Sequence variants of a minibinder against a DUF4384 domain-containing protein

The target is a DUF4384 domain-containing protein from Empedobacter brevis.

Target sequence: MKKFIINSAIFLGNLAAFGQTADTIHLAEINMKPFEKNKMFIENKGRLSQVRVHSASSIATSVLLKKDVLLRGIEFYFGSTDVQLCDEFVSRLLIFDENFLRIIPDNDIYYTIDASLGQKKIFNVEPYNLKLEKNKRYYIGLRFEPSKHCKQFIFQAVNHKNMKTIIDTYISTSTPQNTYNDVGIRYKLYYK

Starting binder: DDIVFLYLIPIEDLTIDELEQGDIKIKIVKKGDLIIVTLRDGSEVTLDLNDAKGGPQKAIAKDDKFTYTMTWSLKSVSVVIKR

Folding the sequences together gives this model.
């Protein structure tokens, strides 16, 4: 089975792993409907830097909004590195509330990220009808699936007070987490 | 002090990592229960996993450009580099 392309595009294939199950892990490539950008977005700003994580890690950054929004999309930015890390990664989108409970369905929605190009990727979340509330802290990020050929990936990050970033092999409410203050993975949140 | 580099790796996945970007150079090697971190000036910091049996441990090093904070537990190693 071959991968197809590109552009979140869709397809299927001979999949190696799906979401974590009792028997077999298979990578599933799930294509989301193409996202239409608009001018209604919120982004974190600060002095640019980078965060590098090993494969099979989860990374998430805190978000605190000054108004209620209906979230449409999350855009992350990947490293402009001198070294190409991989052509592509498989990831799951993570969105947690302030108690680290997932607020998107706990199904295994996987996204393919082309890490060799396009230092950004937009994750379409319109189907989930996510309402993010003013003055509540959320965490947004990615879980990368293990890969024999892709050991590392780089996020563009920003340094600014009161941001928090968590990196761990699994982010949950029952596990202590590595928290890094005053740094966030760089994002843009499209809303309605 | 900005974080210009942040790296975390699970112990079970660590063998040898060399990371270079701009004027940031760092090498991390696991040798049994020891993790040897080589900084950009060639100096080495030894992180002993046995010291982390009671909980996370921390080491700090500096050179003329950067401050390095290395944190390790039985589960993972992280390196934070600040300018």
């Amino acid at each position: 089975m071959k991968k197809f392309i590109i552009n979140s595009a869709i397809f299927l294939g001979n999949l190696a792993a799906f979401g974590q199950t009792a028997d077999t892990i298979h990578l599933a490539e799930i294509n989301m409907k193409p996202f239409e950008k608009n001018k209604m977005f919120i982004e974190n700003k600060g002095r640019l830097s980078q965060v590098r994580v090993h494969s099979a890690s989860s990374i998430a950054t805190s978000v605190l909004l000054k108004k209620d929004v209906l979230l449409r999309g999350i855009e992350f930015y990947f490293g402009s590195t001198d070294v190409q890390l991989c052509d592509e990664f498989v990831s799951r989108l993570l969105i947690f509330d302030e108690n680290f409970l997932r607020i998107i369905p706990d199904n295994d929605i996987y996204y393919t990220i082309d890490a060799s190009l396009g230092q950004k990727k937009i994750f379409n979340v319109e189907p989930y009808n996510l309402k993010l509330e003013k003055n509540k802290r959320y965490y947004i990020g990615l879980r990368f699936e293990p890969s024999k050929h892709c050991k590392q990936f780089i996020f563009q990050a920003v340094n600014h007070k009161n941001m928090k970033t968590i990196i761990d092999t699994y982010i949950s409410t029952s596990t202590p987490q590595n928290t890094y203050n005053d740094v966030g993975i760089r994002y843009k949140l499209y809303y309605k | 002090d900005d974080i210009v580099f942040l790296y975390l790796i699970p112990i079970e996945d660590l063998t040898i990592d060399e990371l270079e970007q701009g004027d940031i150079k760092i090498k991390i090697v696991k040798k049994g229960d020891l993790i040897i971190v080589t900084l950009r000036d060639g100096s080495e910091v030894t992180l002993d996993l046995n010291d982390a049996k009671g909980g996370p441990q921390k080491a700090i090093a500096k050179d003329d450009k950067f401050t390095y904070t290395m944190t390790w537990s039985l589960k993972s190693v992280s390196v934070v580099i600040k300018r």

Every structure and effect described here rests on a computed prediction of the interface, not on measurement.

1. Does the L8F variant hold onto the target as well as the starting binder? Yes, and it is predicted to hold far better. L8, in the binder's first strand, lies against target I167 and N178. F8 instead meets S57, I167 and D168 and forms backbone hydrogen bonds with target R52 and H54. Binder V4 and L6 also gain backbone bonds, although Y7 and Q21 each lose a contact. Phenylalanine probably seats the whole strand better against the target's own. This variant becomes the reference, the design to which further mutations are added.

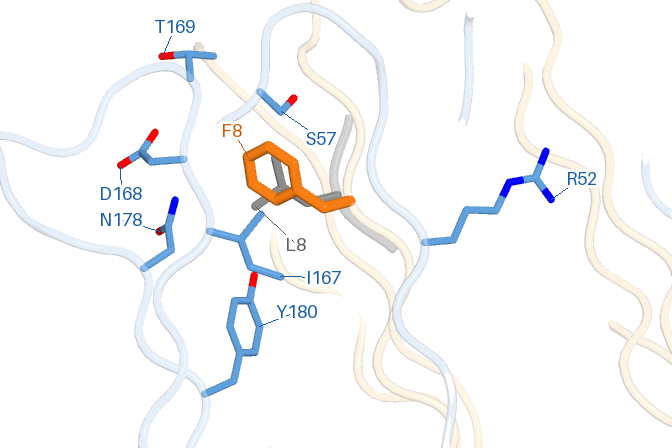
L8F near target R52, S57, I167 and D168, with the old side chain gray, the new one orange and target residues blue. Each close-up shows one of several predicted models, with close polar atoms joined by dashes; only those that persist from model to model count as bonds in the text.

2. Would the D13P variant bind less well than the reference? No, about as well, by prediction. D13, in a binder loop, rests against target H54, whereas proline finds no lasting partner. Binder F8 picks up target N178. The aspartate's contact appears to contribute little, and D13P is not carried forward.

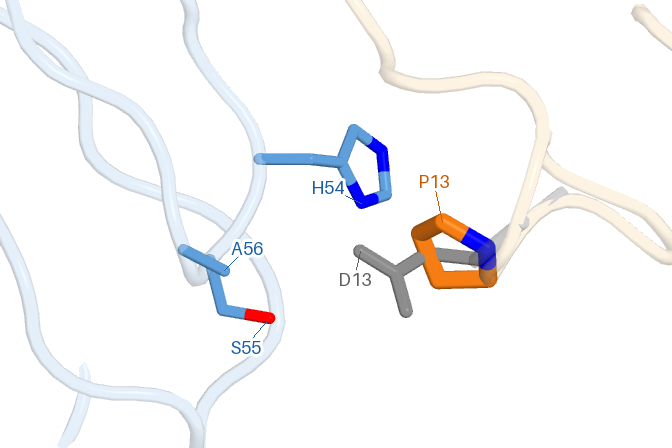
D13P beside target H54, S55 and A56.

3. Does the binder bind better with F5M+F8V? No, modelled binding is about the same. M5 keeps phenylalanine's contacts with target Q50 and R52. V8 retains target R52 and I167 and reaches Y180, but gives up H54, S57 and D168. The binder shifts, shedding contacts at P10, D13 and Q21. The contacts do not explain why these losses cost so little, and the reference stays.

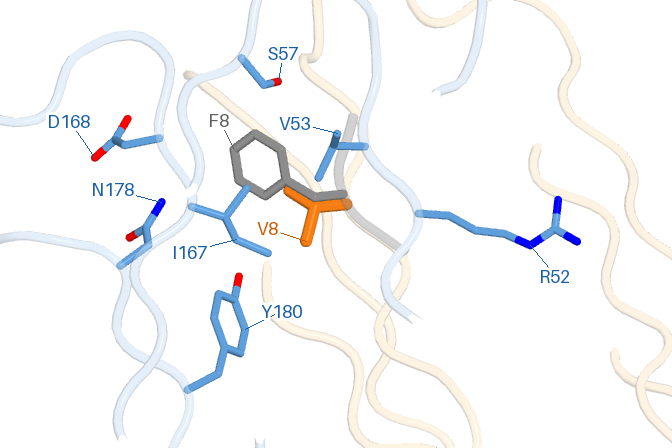
F8V among target R52, S57, I167 and Y180.

4. Does the D2H+D13Y variant still hold on as well as before? Yes, and its predicted hold is even better. At binder position 2, histidine replaces a salt bridge to target R47 with a hydrogen bond, still lying against R47 and N159. In the loop, tyrosine touches target A56 as well as H54. A few contacts lapse elsewhere, including that of binder P10 with target T169. The broader ring at 13 may help, but neither mutation is tested alone. Both enter the reference.

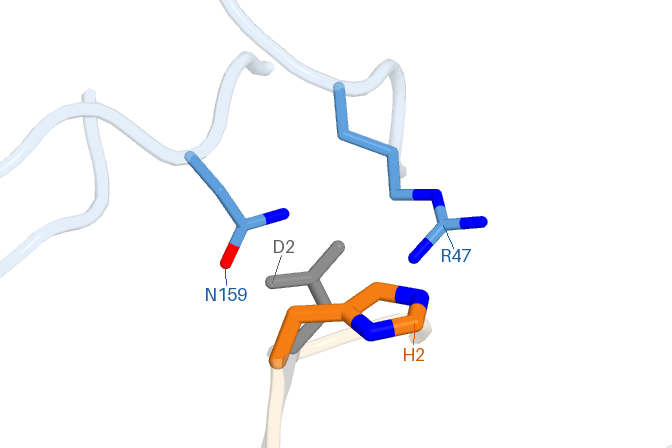
D2H beside target R47 and N159.

5. Would the V4N variant bind less well than the reference? Yes, far less well in the prediction. Both residues only graze target S49 and Q50, yet the binder moves, and its D17 gains a hydrogen bond to target Q152. Direct contacts do not account for the drop. Asparagine favors strands much less than valine and may unsettle the binder's first strand. V4 stays.

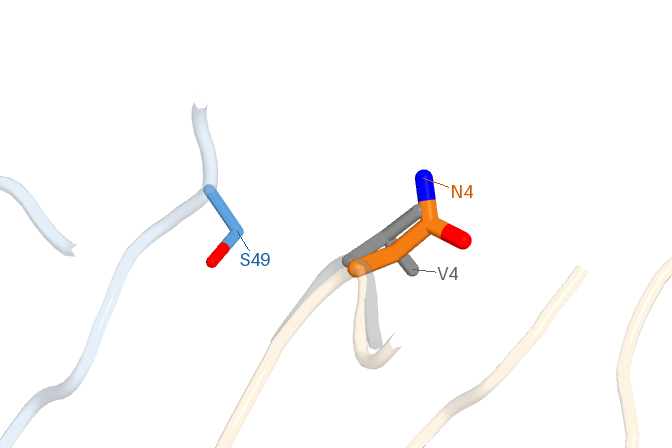
V4N near target S49, with the old binder laid onto the new pose.

6. Does the binder bind better with F5H? No, computed binding is about the same. Like phenylalanine, histidine lies against target Q50 and R52, and it adds a hydrogen bond to Q50. As the pose adjusts, binder D17 and L19 engage target R52. A polar ring seems acceptable beside these polar side chains, but offers no net gain, so F5 remains.

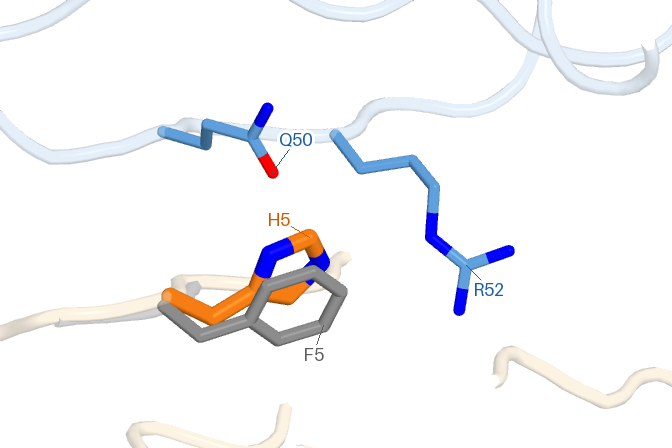
F5H beside target Q50 and R52.

7. Does the V4L variant keep as good a hold on the target? No, it is predicted to hold less well. Where valine only brushes target S49 and Q50, leucine makes a backbone hydrogen bond with Q50, so the contacts do not explain the loss. Leucine and asparagine both lack valine's branch at the beta carbon, suggesting that this strand-favoring shape matters beyond hydrophobicity. The reference keeps V4.

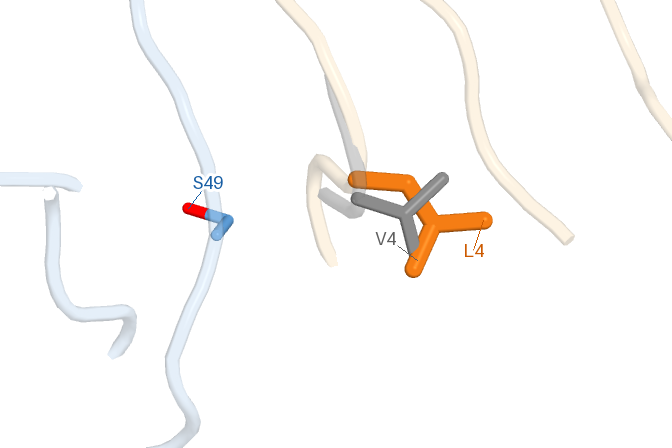
V4L next to target S49.

8. Would the I3S variant bind less well than the reference? Yes, it is expected to bind far less well. Binder I3 nestles against target V183 and makes backbone hydrogen bonds to S49 and N159. Serine merely skims target R47, L48 and N159. The binder shifts and gains some contacts elsewhere, but its H2 loses the hydrogen bond to target R47. Isoleucine's nonpolar bulk probably anchors this end of the strand, and it is retained.

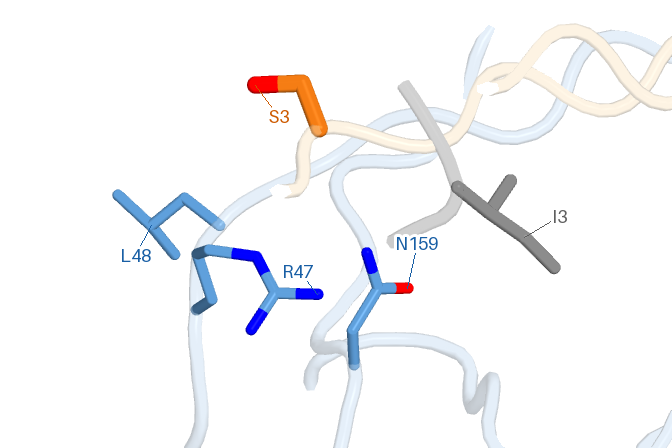
I3S near target R47, L48 and N159, with the old binder laid onto the new pose.

9. Does the binder bind better with P10T+S78E? No, predicted binding is far worse. Binder P10 has only glancing contacts, while T10 hydrogen-bonds to target S57. E78, in the binder's eighth strand, keeps serine's hydrogen bond and packing with target Y180. The pose changes, bringing new contacts for binder Y13 and D17 but costing I3 its bond to target S49. Disturbed strand pairing may be responsible, though neither mutation can be singled out. Both are dropped.

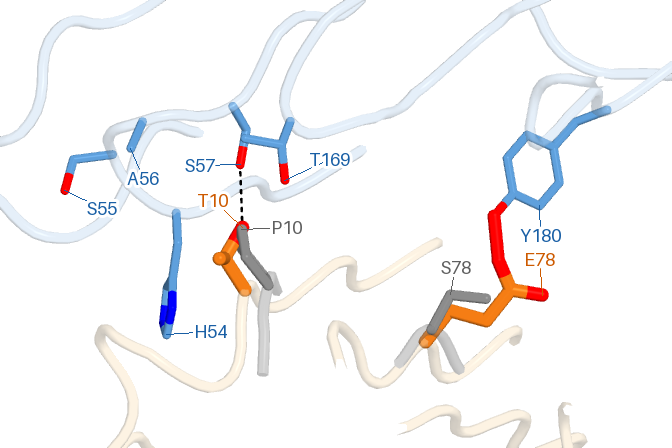
P10T+S78E with target H54, S57, T169 and Y180.

10. Does the Y13R+V80A variant still hold on as well as before? No, its modelled hold is weaker. R13 keeps tyrosine's contact with target H54 but not with A56. Binder V80 leans on target Y180, whereas alanine makes no steady contact, and binder S78 also stops packing against that ring. Thinner packing at either site could explain the decline. The reference is unchanged.

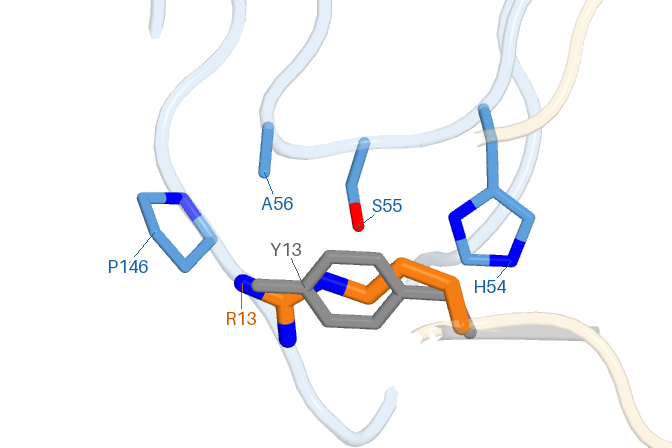
Y13R near target H54, A56 and P146.

11. Would the L6R+Q21R variant bind less well than the reference? Yes, far less well, by prediction. Binder L6 pairs its backbone with target Q50 and R52 and sets its side chain among V51, I167 and Y180, while binder Q21 hydrogen-bonds to target R52. The variant cannot be placed reliably, so its contacts are unknown. Charge in that nonpolar patch, repulsion from R52, or both could be the cause. Neither mutation is kept.

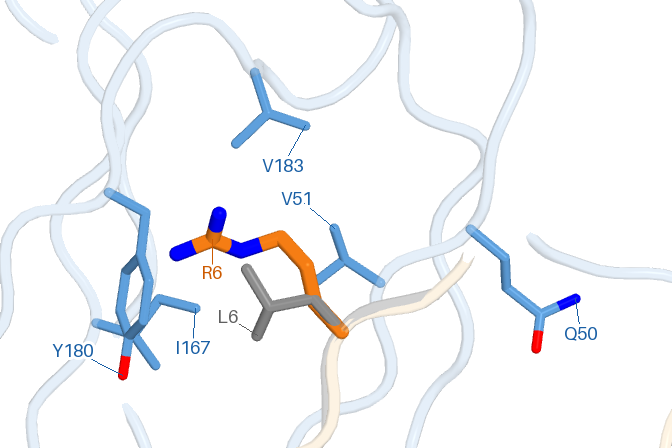
L6R laid onto the earlier pose, near target V51, I167 and Y180.

12. Does the binder bind better with F5D? No, it is predicted to bind worse. Aspartate forms a salt bridge with target R52 but loses phenylalanine's contact with Q50, and the binder shifts. Phenylalanine, histidine and methionine all span both residues, so that reach may matter more than charge pairing. F5 stays.

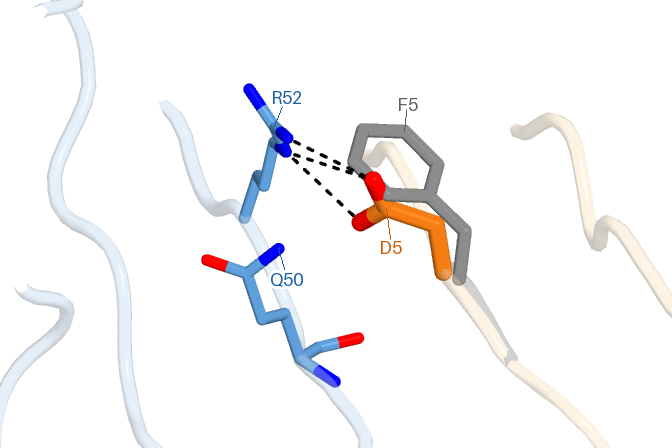
F5D beside target Q50 and R52.

13. Does the Y7I variant hold onto the target as well as before? Yes, and even better in the prediction. Tyrosine rests against target R52, which isoleucine hardly reaches. The binder resettles so that its D17 forms a salt bridge with R52, its E18 makes a backbone hydrogen bond to the same arginine, and its P10 meets target T169. The smaller, strand-favoring side chain may give R52 room to engage the binder's second strand. Y7I joins the reference.

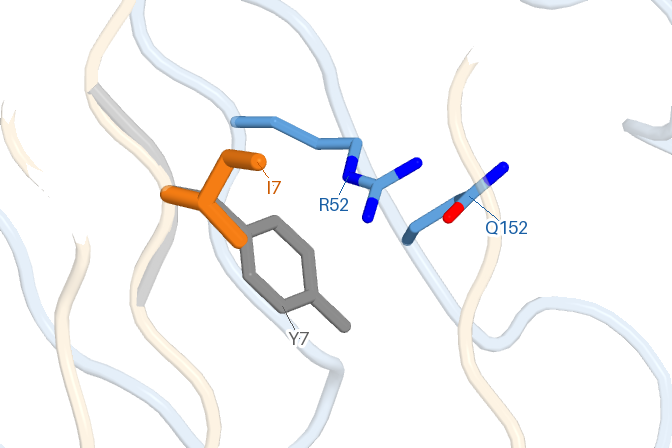
Y7I near target R52 and Q152.

14. Would the F8W variant bind less well than the reference? No, it is expected to bind about as well. Tryptophan keeps the packing against target S57, I167 and D168 and adds Y180, but loses the backbone bond with H54. Binder L6 parts from target I167, while binder Q21 reaches target V83. The larger ring's gains and losses seem to cancel, and F8 remains.

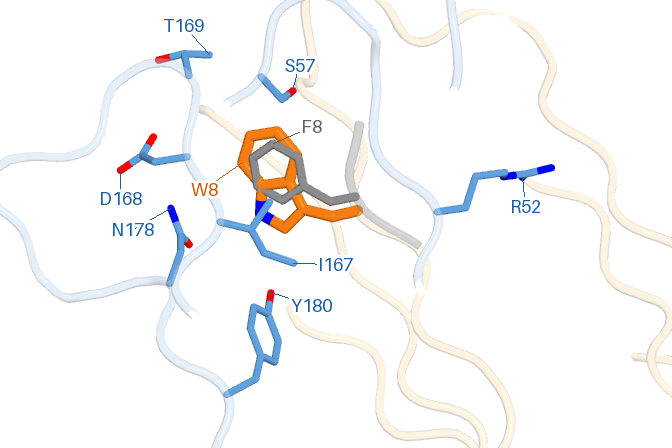
F8W among target S57, I167, D168 and Y180.

15. Does the binder bind better with L6K? No, computed binding is far worse. Leucine fits against target V51, I167 and Y180, whereas the lysine variant has no dependable bound arrangement. Here the effect belongs to position 6 alone, probably because a charged group is costly to bury among nonpolar side chains. L6 is retained.

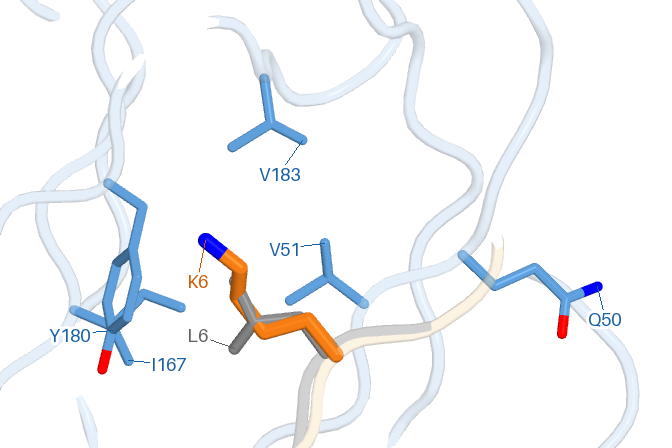
L6K with target V51, I167 and Y180.

16. Does the V4A+L6K variant still hold on as well as the reference? No, its predicted hold is far weaker. In the reference, binder V4 and L6 together make backbone hydrogen bonds along target S49, Q50 and R52. The variant's placement is too uncertain to assign contacts. L6K alone suffices for such a loss, so alanine's effect cannot be judged. Neither mutation is adopted.

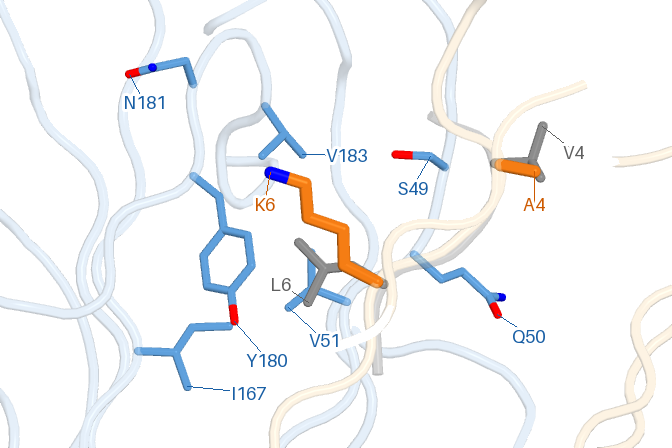
V4A+L6K near target S49, Q50, V51, I167 and Y180.

The best design overall carries D2H+Y7I+L8F+D13Y and is predicted to bind far better than the start, with a confidently modelled interface.

Final binder: DHIVFLIFIPIEYLTIDELEQGDIKIKIVKKGDLIIVTLRDGSEVTLDLNDAKGGPQKAIAKDDKFTYTMTWSLKSVSVVIKR

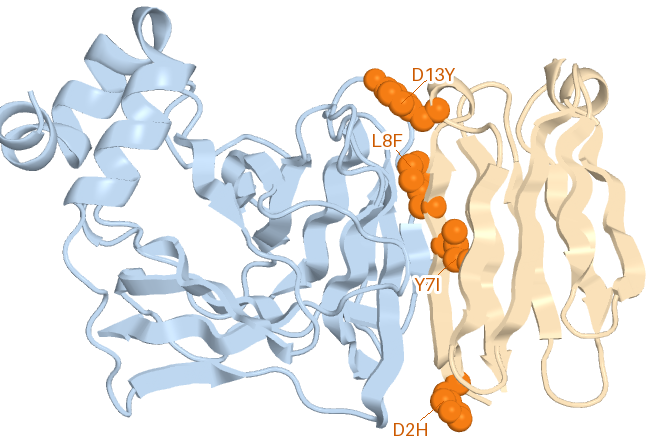
The final complex, with the target pale blue, the binder pale orange and side chains that differ from the start as orange spheres.

The predictions favor a binder whose first strand bonds through its backbone along target S49 to H54. That strand does best with nonpolar anchors: I3 against target V183, L6 against V51, I167 and Y180, and F8 against S57, I167 and D168. Position 8 also accepts tryptophan, or valine when paired with F5M. Valine is preferred at 4, a side chain spanning target Q50 and R52 at 5, and isoleucine over tyrosine at 7, with binder D17 and E18 engaging target R52. Binder H2 and Y13 are favored as a pair, while S78 and V80 cover target Y180.

The predictions weigh most heavily against positive charge at binder position 6, serine at 3, asparagine at 4 and the combination P10T+S78E. They also disfavor V4L, F5D and Y13R+V80A. Overall, they favor preserving strand pairing and nonpolar packing over adding an isolated hydrogen bond or salt bridge.